Editing a minibinder against a gamma-glutamylcyclotransferase domain

Our target was the gamma-glutamylcyclotransferase AIG2-like domain-containing protein from Cyanophyceae.

Target sequence: MAESKIKFPGEVRVFVYGTLKPGEANYQKYCAGKVKVAQRGFALGELFALPMGYPAMTLGEGQVQGHLLSFADLGILKELDDLEGYHPSRQTPENLYNRQYIEIFKIQGLCLSWAWAYFMTPEQVIQLGGVPQSDGWWSGCGIRANRCYEV

Starting binder: RRFRKMSKEEFIEILREFLEELELSEEQRRELIKLMEEVSSSDDRENIIEILAKIIAILQNALENQGSSERNRKLQQRIGQLLEYLYYFQ

Folding the sequences together gives this model.
């Protein structure tokens, strides 16, 4: 008897703005083959490049450009939490990133969806030497915002 | 601040908030109420997971078709809490 797999009829959505974006260093290991839909969008916040070679978003009123990724399996959150150094039982300052459920917008500004996203505190970004990214776009491999379309 | 585990009863209480505040079609409302009754009476873990997943999908779909408002933002935060509950319940 074949095993019955009960499909999750909803979606687990994650907004990615750094190494997990299509074409970036961690996409293949963590996202490829698992993503049902990927769409360009932005979140409200402030984006910084960290000297260690990855970015961080803080809460704020700027626009952080990225991709909304949809997954069918809640297990993706465990994998991404481990990558991002987040544990729900820790206090906020004890985590590298902290996960929040936030509104994501289409480029035109209309609501696209809500999704999980990973944030740093402003204090941690300062301590790590973050450099503001005023256009709200980060790439570890030179991908420009105007060439990163929906997959 | 430590993560707090939600109980099934707390999950159901959040669902009552949706019934009161979210604009649902008559069909969606009936299906949601039916699923809430089924989950309340179930003690089979696999069945509970399946029912909760269906409930969350109905709420996600209903909210996606509505604009931004303070009420809808609060309900979206509740969707995040329900998703975490389902994740940790598994």
């Amino acid at each position: 008897m074949a095993e019955s797999k009960i499909k999750f009829p909803g979606e687990v959505r994650v907004f990615v703005y750094g190494t997990l974006k299509p074409g970036e260093a961690n996409y293949q290991k963590y996202c490829a083959g698992k993503v049902k839909v990927a769409q360009r969008g932005f979140a409200l916040g402030e984006l910084f490049a960290l000297p260690m070679g990855y970015p961080a978003m803080t809460l704020g009123e700027g626009q952080v450009q990225g991709h909304l990724l949809s997954f069918a399996d809640l297990g993706i959150l465990k994998e991404l939490d481990d990558l991002e150094g987040y544990h729900p039982s820790r206090q906020t300052p004890e985590n590298l990133y902290n996960r929040q459920y936030i509104e994501i917008f289409k480029i035109q500004g209309l609501c696209l969806s809500w999704a999980w996203a990973y944030f740093m505190t402003p204090e941690q970004v300062i301590q790590l030497g973050g450099v503001p990214q005023s256009d709200g776009w980060w790439s570890g491999c030179g991908i420009r915002a105007n060439r990163c379309y929906e997959v | 601040r430590r993560f707090r585990k939600m109980s099934k009863e707390e999950f159901i209480e959040i669902l009552r908030e949706f019934l009161e505040e979210l604009e649902l079609s008559e069909e969606q409302r009936r299906e949601l109420i039916k699923l809430m009754e089924e989950v309340s009476s179930s003690d089979d873990r696999e069945n509970i997971i399946e029912i909760l997943a269906k409930i969350i999908a109905i709420l996600q779909n209903a909210l996606e078709n509505q604009g931004s408002s303070e009420r809808n933002r609060k309900l979206q935060q509740r969707i995040g809490q329900l998703l975490e509950y389902l994740y940790y319940f598994q």

Every structure and binding effect here was computed, and none was measured.

The first design was Gln76Met, built from the starting binder, and it was predicted to be the weaker of the two. Gln76, on the binder's fourth helix, lay against the target's Trp114. Methionine kept that contact, and the binder's Leu83 picked up the target's Trp116, so the contacts don't explain the decline. The starting binder remained the parent, our best design so far and the base for the next edit.

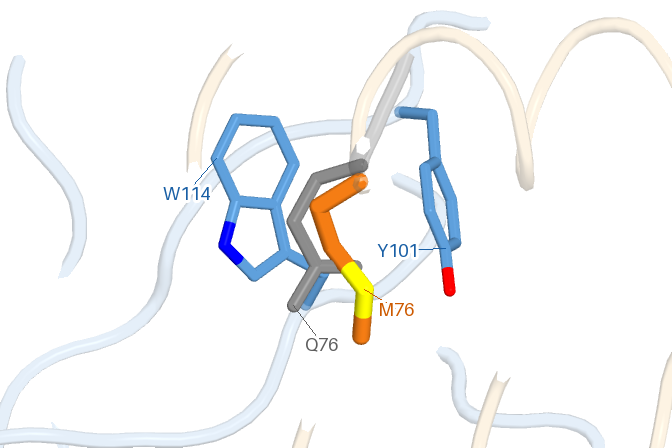
Gln76Met beside the target's Tyr101 and Trp114, with the old side chain in gray, the new one in orange and target residues in blue. Only one of the repeated predictions is pictured each time, with dashes for its possible hydrogen bonds; the text goes by what most predictions agree on, which may be fewer bonds.

The outcome of Phe3Ile + Glu50Ser + Ala57Tyr + Val in place of Ile79 (Ile79Val) was a large predicted gain in binding. On the third helix, Ala57 had reached only the target's Pro9. Tyrosine lay along Ile6, Lys7, Phe8 and Pro9 and hydrogen-bonded to the Lys7 backbone. The binder shifted, and its Lys54, Gln60 and Glu64 settled against the same target loop, with Glu64 giving up a salt bridge to Arg13.

Meanwhile, binder position 3 moved from the target's Pro88 to Ser89, Val79 only grazed the target's Tyr101, and position 50 had no lasting contact before or after. The wider coverage of the loop was a plausible source of the gain, but with four edits together, none could take the credit. This design became the parent.

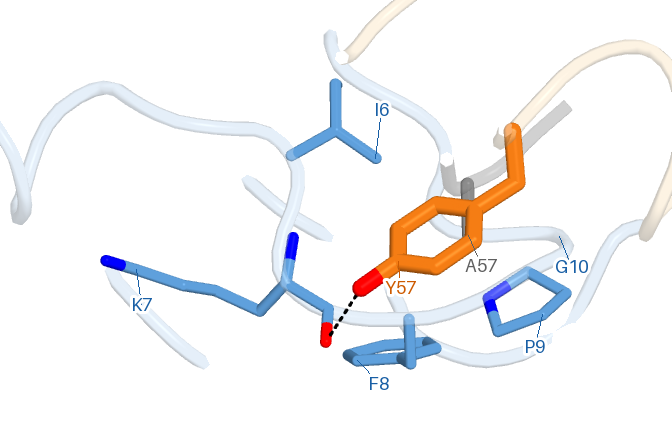
Ala57Tyr with the target loop from Ile6 to Gly10.

Engineered into that parent, Tyr57Val greatly loosened predicted binding. Valine still met the target's Phe8 and Pro9, but lost Ile6, Lys7 and the hydrogen bond. The binder moved, and its Lys54, Gln60 and Glu64 lost their contacts with the loop too. A short, branched side chain apparently could not span this stretch and hold the helix in place.

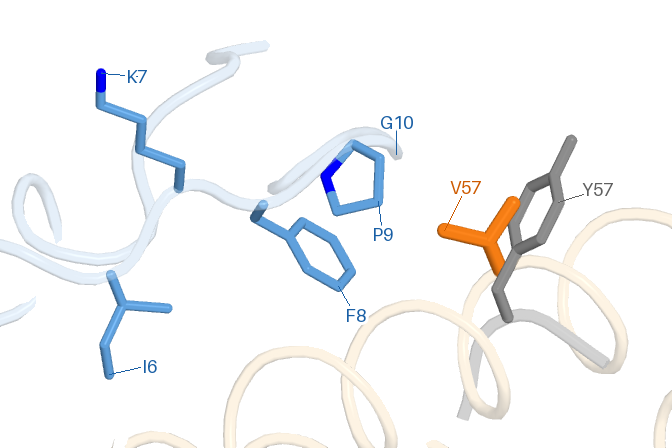
Tyr57Val with the target's Ile6, Lys7, Phe8, Pro9 and Gly10.

Introducing Glu64Val sharply lowered the predicted affinity. Glu64, farther along the third helix, had rested against the target's Lys5, whereas valine just brushed Arg13, Leu112 and Ser113. As the binder repositioned, its Tyr57 lost the target's Ile6 and the bond to Lys7. A long, acidic side chain probably suited this lysine-bearing end of the loop better than a small hydrophobic one.

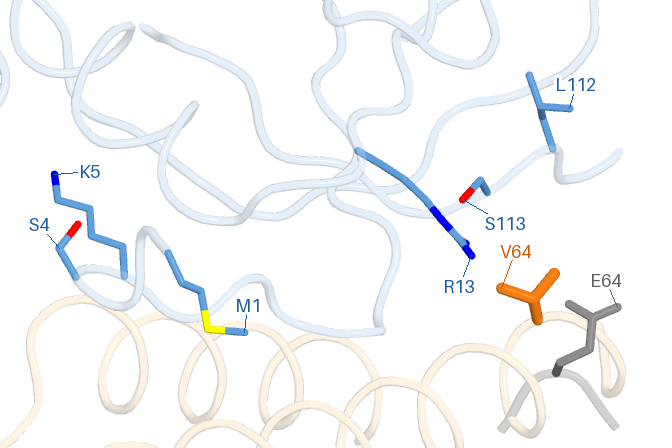
Glu64Val among the target's Met1, Ser4, Lys5, Arg13, Leu112 and Ser113.

With Tyr88Met, predicted affinity improved over the parent. Tyr88, near the end of the fourth helix, had touched the target's Lys78 and Pro88 and hydrogen-bonded to Asp81. Methionine made no persistent contact at all. Its neighbors adjusted, however: the binder's Glu84 traded the target's Pro88 for Trp116, and the binder's Gln90 reached Leu74, though its Tyr87 lost Val12. Perhaps removing the ring let this end of the helix seat better. We carried Met88 forward in the new parent.

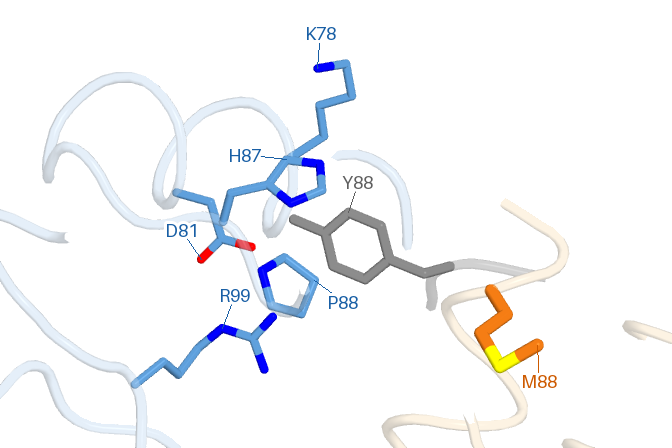
Tyr88Met near the target's Lys78, Asp81, His87, Pro88 and Arg99.

The Gly80Leu variant was built from this new parent and was predicted to be by far the weaker binder. Gly80, in the middle of the fourth helix, sat just within reach of the target's Tyr101 and Trp116. With leucine there, no reliable arrangement of the complex emerged. Glycine has no side chain, and that likely let the helix lie close to the two rings.

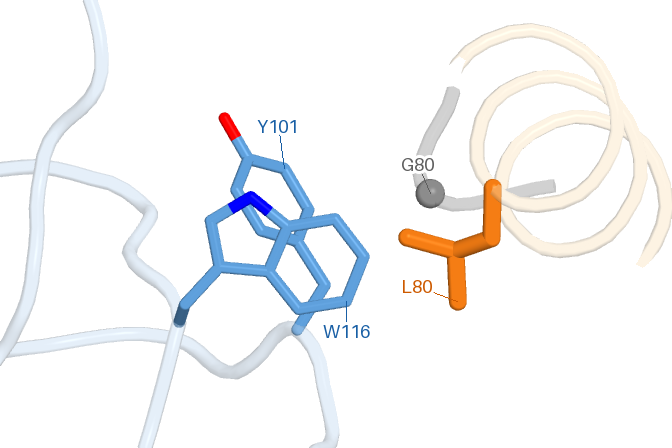
Gly80Leu with the target's Tyr101 and Trp116.

The outcome of Leu86Asp was a large loss of computed binding. The binder's Leu86 had nestled against Leu74 on a target helix, and aspartate formed no stable contact. The binder's Tyr87 also lost the target's Leu77, and its Ile3 lost Arg90 and a backbone hydrogen bond to Ser89. Carboxylates prefer water or polar partners, so this one was presumably a poor match for a leucine surface.

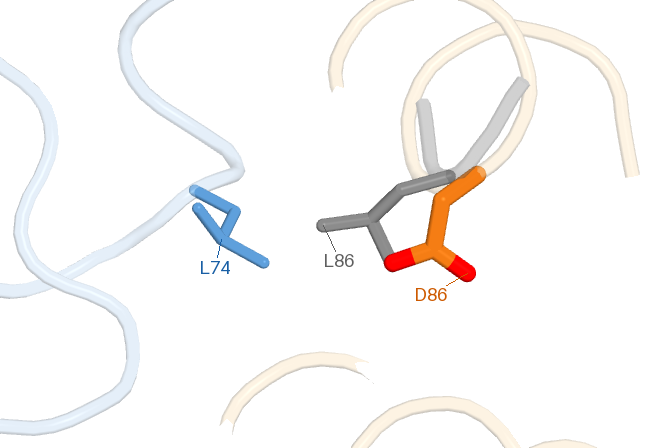
Leu86Asp beside the target's Leu74.

Engineered together, Arg1Gln + Arg2Asn + Gln76Met + Leu83Ile loosened modelled binding considerably. On the fourth helix, Leu83 had bridged the target's Tyr101 and Trp116, but isoleucine kept only Trp116. Met76 added Tyr101 to its contact with Trp114. At the binder's N-terminus, Gln1 lost a faint contact with the target's Gln91, while Asn2 stayed as peripheral as arginine had been. The binder shifted, and Ile3 again lost its backbone bond. Gln76Met had already hurt alone in the starting binder, but we could not divide the blame here.

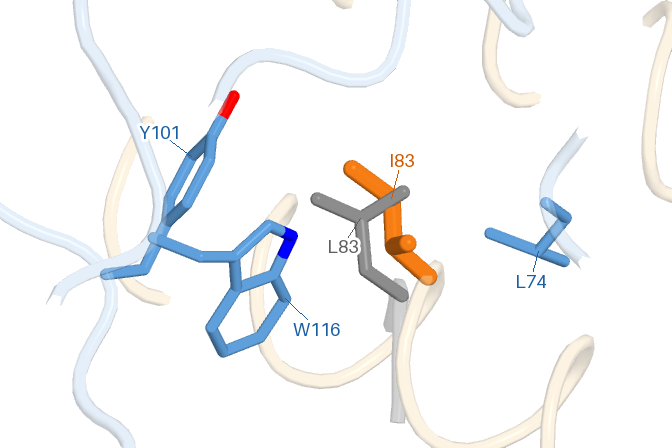
Leu83Ile with the target's Leu74, Tyr101 and Trp116.

Introducing Gln76Met + Val79Leu + Leu83Tyr + Gln90Ala lowered the expected affinity by a wide margin. Tyr83 reached the target's Phe8, Leu74, Leu77 and Trp116 but left Tyr101. Met76 again touched Tyr101 and Trp114, Leu79 kept valine's contact with Tyr101, and Ala90 let go of Leu74. The binder was displaced, costing Tyr57 its hold on the target's Ile6. The added bulk may have forced that move, although no single edit was isolated. Notice that a side chain could gain neighbors while the design as a whole suffered.

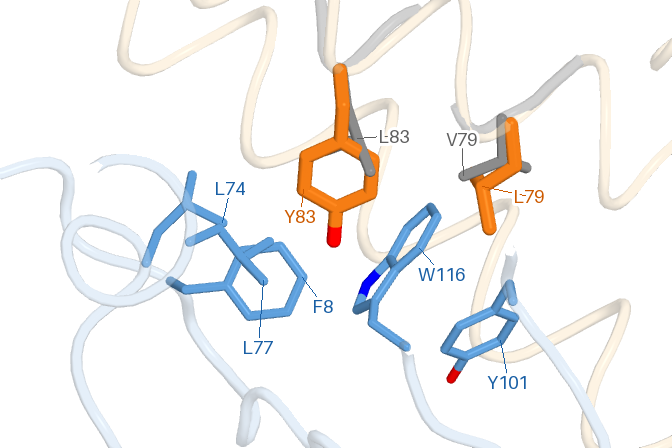
Leu83Tyr and Val79Leu with the target's Phe8, Leu74, Leu77, Tyr101 and Trp116, the old binder laid onto the new pose.

With Arg1Lys + Ala53Arg + Gln60Arg + Gly80Asp, predicted affinity fell far below the parent's. No trustworthy complex was obtained, so we had no new contacts to read. In the parent, Arg1 had skimmed the target's Gln91, while Ala53 and Gln60 had rested on Pro9 and Ile6. Large charged groups might have fitted badly against those two nonpolar residues, and aspartate put a charge where leucine had already fared poorly. Any of these could have contributed.

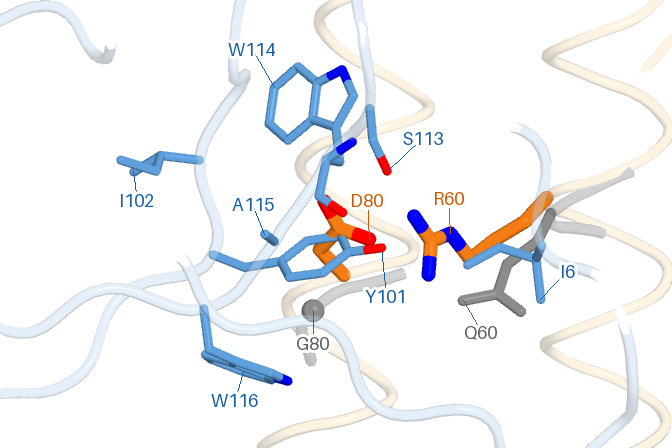
Gln60Arg and Gly80Asp laid onto the parent's pose, with the target's Ile6, Tyr101, Ile102 and Ser113 through Trp116.

The Tyr87Val variant, made from the same parent, came out as the weaker binder in the prediction. Tyr87, on the fourth helix, had touched the target's Leu74, Leu77 and Trp116 and hydrogen-bonded to that tryptophan. Valine kept both leucines but lost Trp116, as did the binder's Glu84. Hydrophobic character alone seemed insufficient: tyrosine also offered reach and a hydroxyl, and this edit removed both.

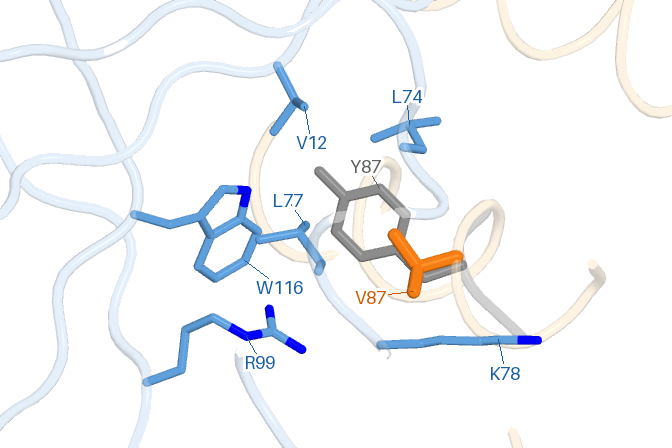
Tyr87Val among the target's Val12, Leu74, Leu77, Lys78, Arg99 and Trp116.

The outcome of Leu83Phe was a loss of predicted binding. Phenylalanine kept the target's Trp116 but exchanged Tyr101 for Leu74, and the binder's Ile3 lost its backbone bond to Ser89. All three replacements for Leu83 had now given up Tyr101, though only this one was tested alone. That suggested leucine's particular shape fitted between the two aromatic residues.

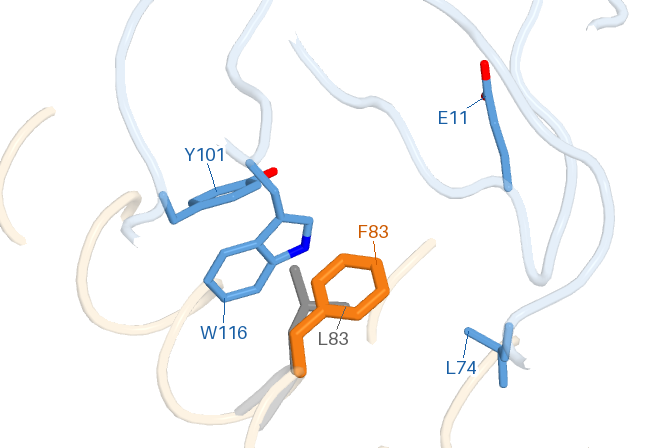
Leu83Phe with the target's Glu11, Leu74, Tyr101 and Trp116.

Engineered into the parent, Gly80Met severely loosened computed binding. Where glycine had sat close to the target's Tyr101 and Trp116, methionine left the complex without a dependable pose. Even a flexible, unbranched side chain was not accommodated. Taken with leucine and the design containing aspartate, this pointed to a lack of room.

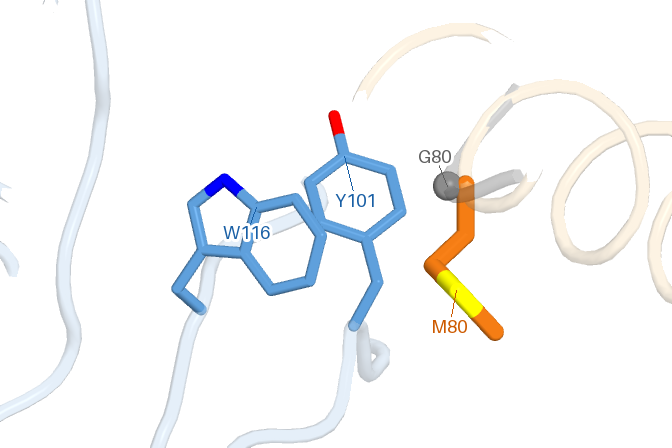
Gly80Met with the target's Tyr101 and Trp116.

Introducing Tyr57Phe kept the predicted affinity about where it was. Phenylalanine covered the same target residues, Ile6 through Pro9, but had no hydroxyl to bond with the Lys7 backbone. Set that beside the valine result, and the broad ring appeared to matter much more than the hydrogen bond. With nothing gained, the parent kept its tyrosine.

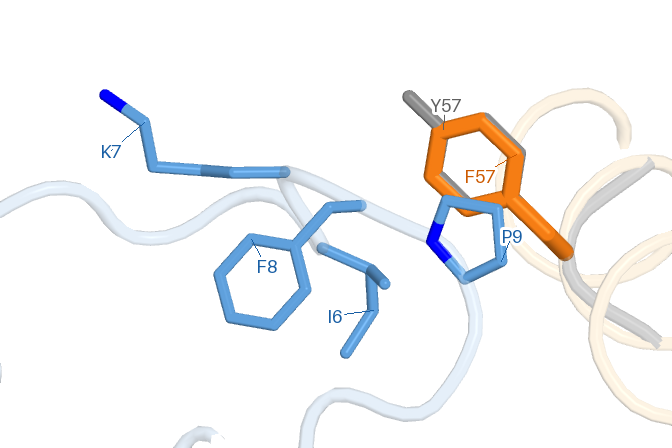
Tyr57Phe along the target's Ile6, Lys7, Phe8 and Pro9.

With Arg1Lys alone, the parent's modelled affinity was essentially retained. Arginine had only skirted the target's Gln91. The lysine variant made a backbone hydrogen bond there, and the binder's Arg2 settled against Ser89. Such contacts at a chain end were probably worth little. The result also suggested that the other three edits had caused the earlier collapse involving Arg1Lys. We did not keep the lysine.

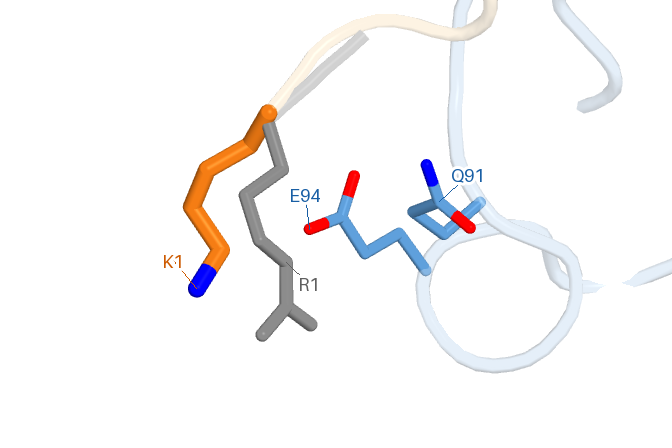
Arg1Lys near the target's Gln91 and Glu94.

The Lys54Phe variant was built from the parent and was expected to be a much weaker binder. Lys54, on the third helix, had leaned on the target's Pro9, which phenylalanine scarcely reached. The binder shifted: its Ala53 went from Pro9 to Phe8, and its Ile3 lost Arg90 and the bond to Ser89. Lysine's slender, flexible chain may have fitted beside the proline in a way a rigid ring could not.

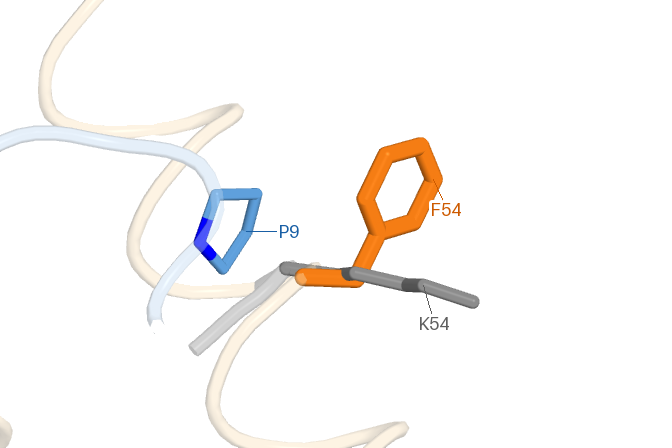
Lys54Phe beside the target's Pro9.

The outcome of Arg2Glu + Lys54Gln + Tyr57Phe + Val79Asn was a steep predicted loss of binding. Glu2 lost arginine's light contacts with the target's Ser89 and Gln91, Gln54 left Pro9, and the polar Asn79 hardly met Tyr101. In the shifted complex, Phe57 lay on Pro9 and Gly10 instead of spanning Ile6 to Pro9. Since Tyr57Phe had been tolerated alone, the trouble likely came from the other edits or from the combination.

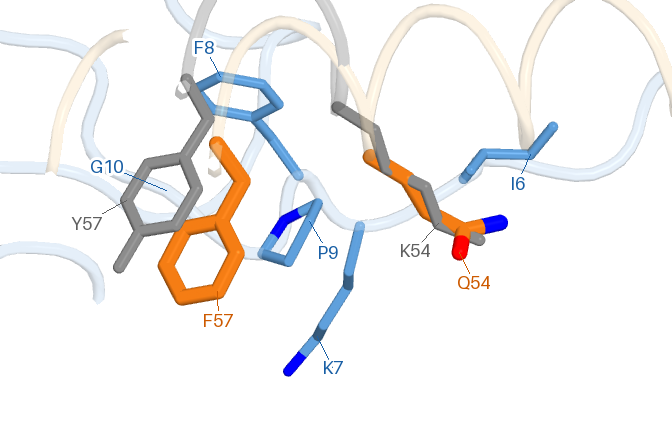
Tyr57Phe and Lys54Gln with the target loop from Ile6 to Gly10.

Engineered into the parent, Arg2Leu roughly preserved predicted binding. Arg2 had made glancing contact with the target's Ser89 and Gln91, and leucine rested more firmly on Ser89. Neither the positive charge nor the closer packing seemed to count for much at this edge, and the parent stayed as it was.

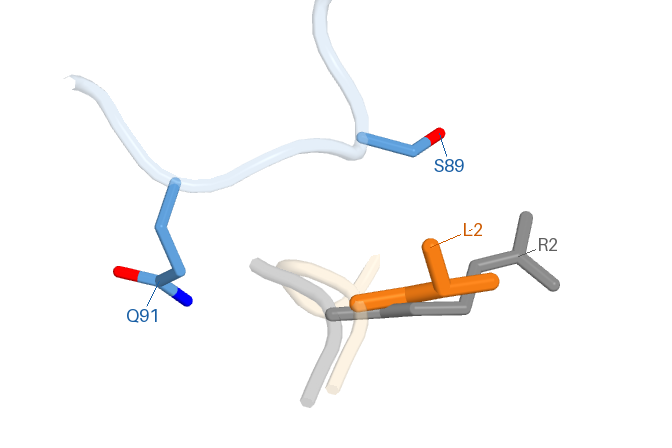
Arg2Leu near the target's Ser89 and Gln91.

The best design overall was therefore the one carrying Phe3Ile + Glu50Ser + Ala57Tyr + Ile79Val + Tyr88Met. It was predicted to bind far better than the starting binder, with a confidently modelled interface.

Final binder: RRIRKMSKEEFIEILREFLEELELSEEQRRELIKLMEEVSSSDDRENIISILAKIIYILQNALENQGSSERNRKLQQRVGQLLEYLYMFQ

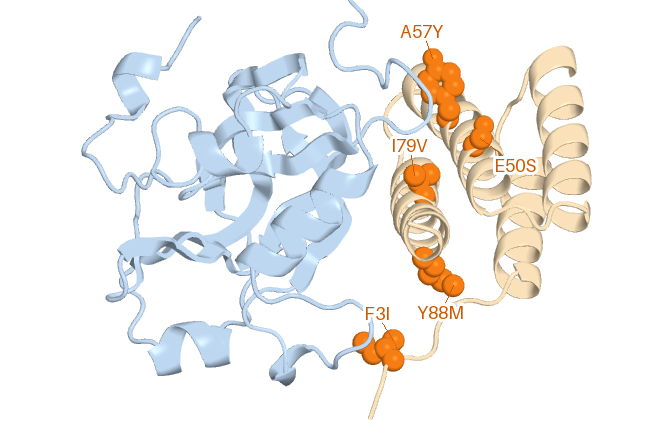
The whole final complex, with the target in pale blue, the binder in pale orange and side chains that differ from the start as orange spheres.

So what did this target want? Along its loop from Lys5 to Pro9, the predictions favored an aromatic ring at binder position 57, either tyrosine or phenylalanine. They favored flanking it with the long, polar Lys54 and Glu64, while Ala53 and Gln60 completed the contact.

Across the target's Tyr101 and Trp116, they favored glycine at binder position 80 and leucine at 83, with Val79 alongside. The hydrophobic Leu86 and the far-reaching Tyr87 covered the target's Leu74, and Tyr87 linked that patch to Trp116. Glutamine was preferred to methionine at 76, against the target's Trp114, and methionine to tyrosine at 88. The binder's Glu84 formed a salt bridge with the target's Arg99, and its Ile3 a backbone bond with Ser89, though neither position was tested alone. Binder positions 1 and 2 tolerated the single edits tried.

The predictions argued against bulk at binder position 80, a ring at 54 or 83, an acid at 86, and shrinking 57, 64 or 87 to valine. Above all, they favored side chains that let both helices stay seated together, since a new local contact often failed to make up for those lost elsewhere.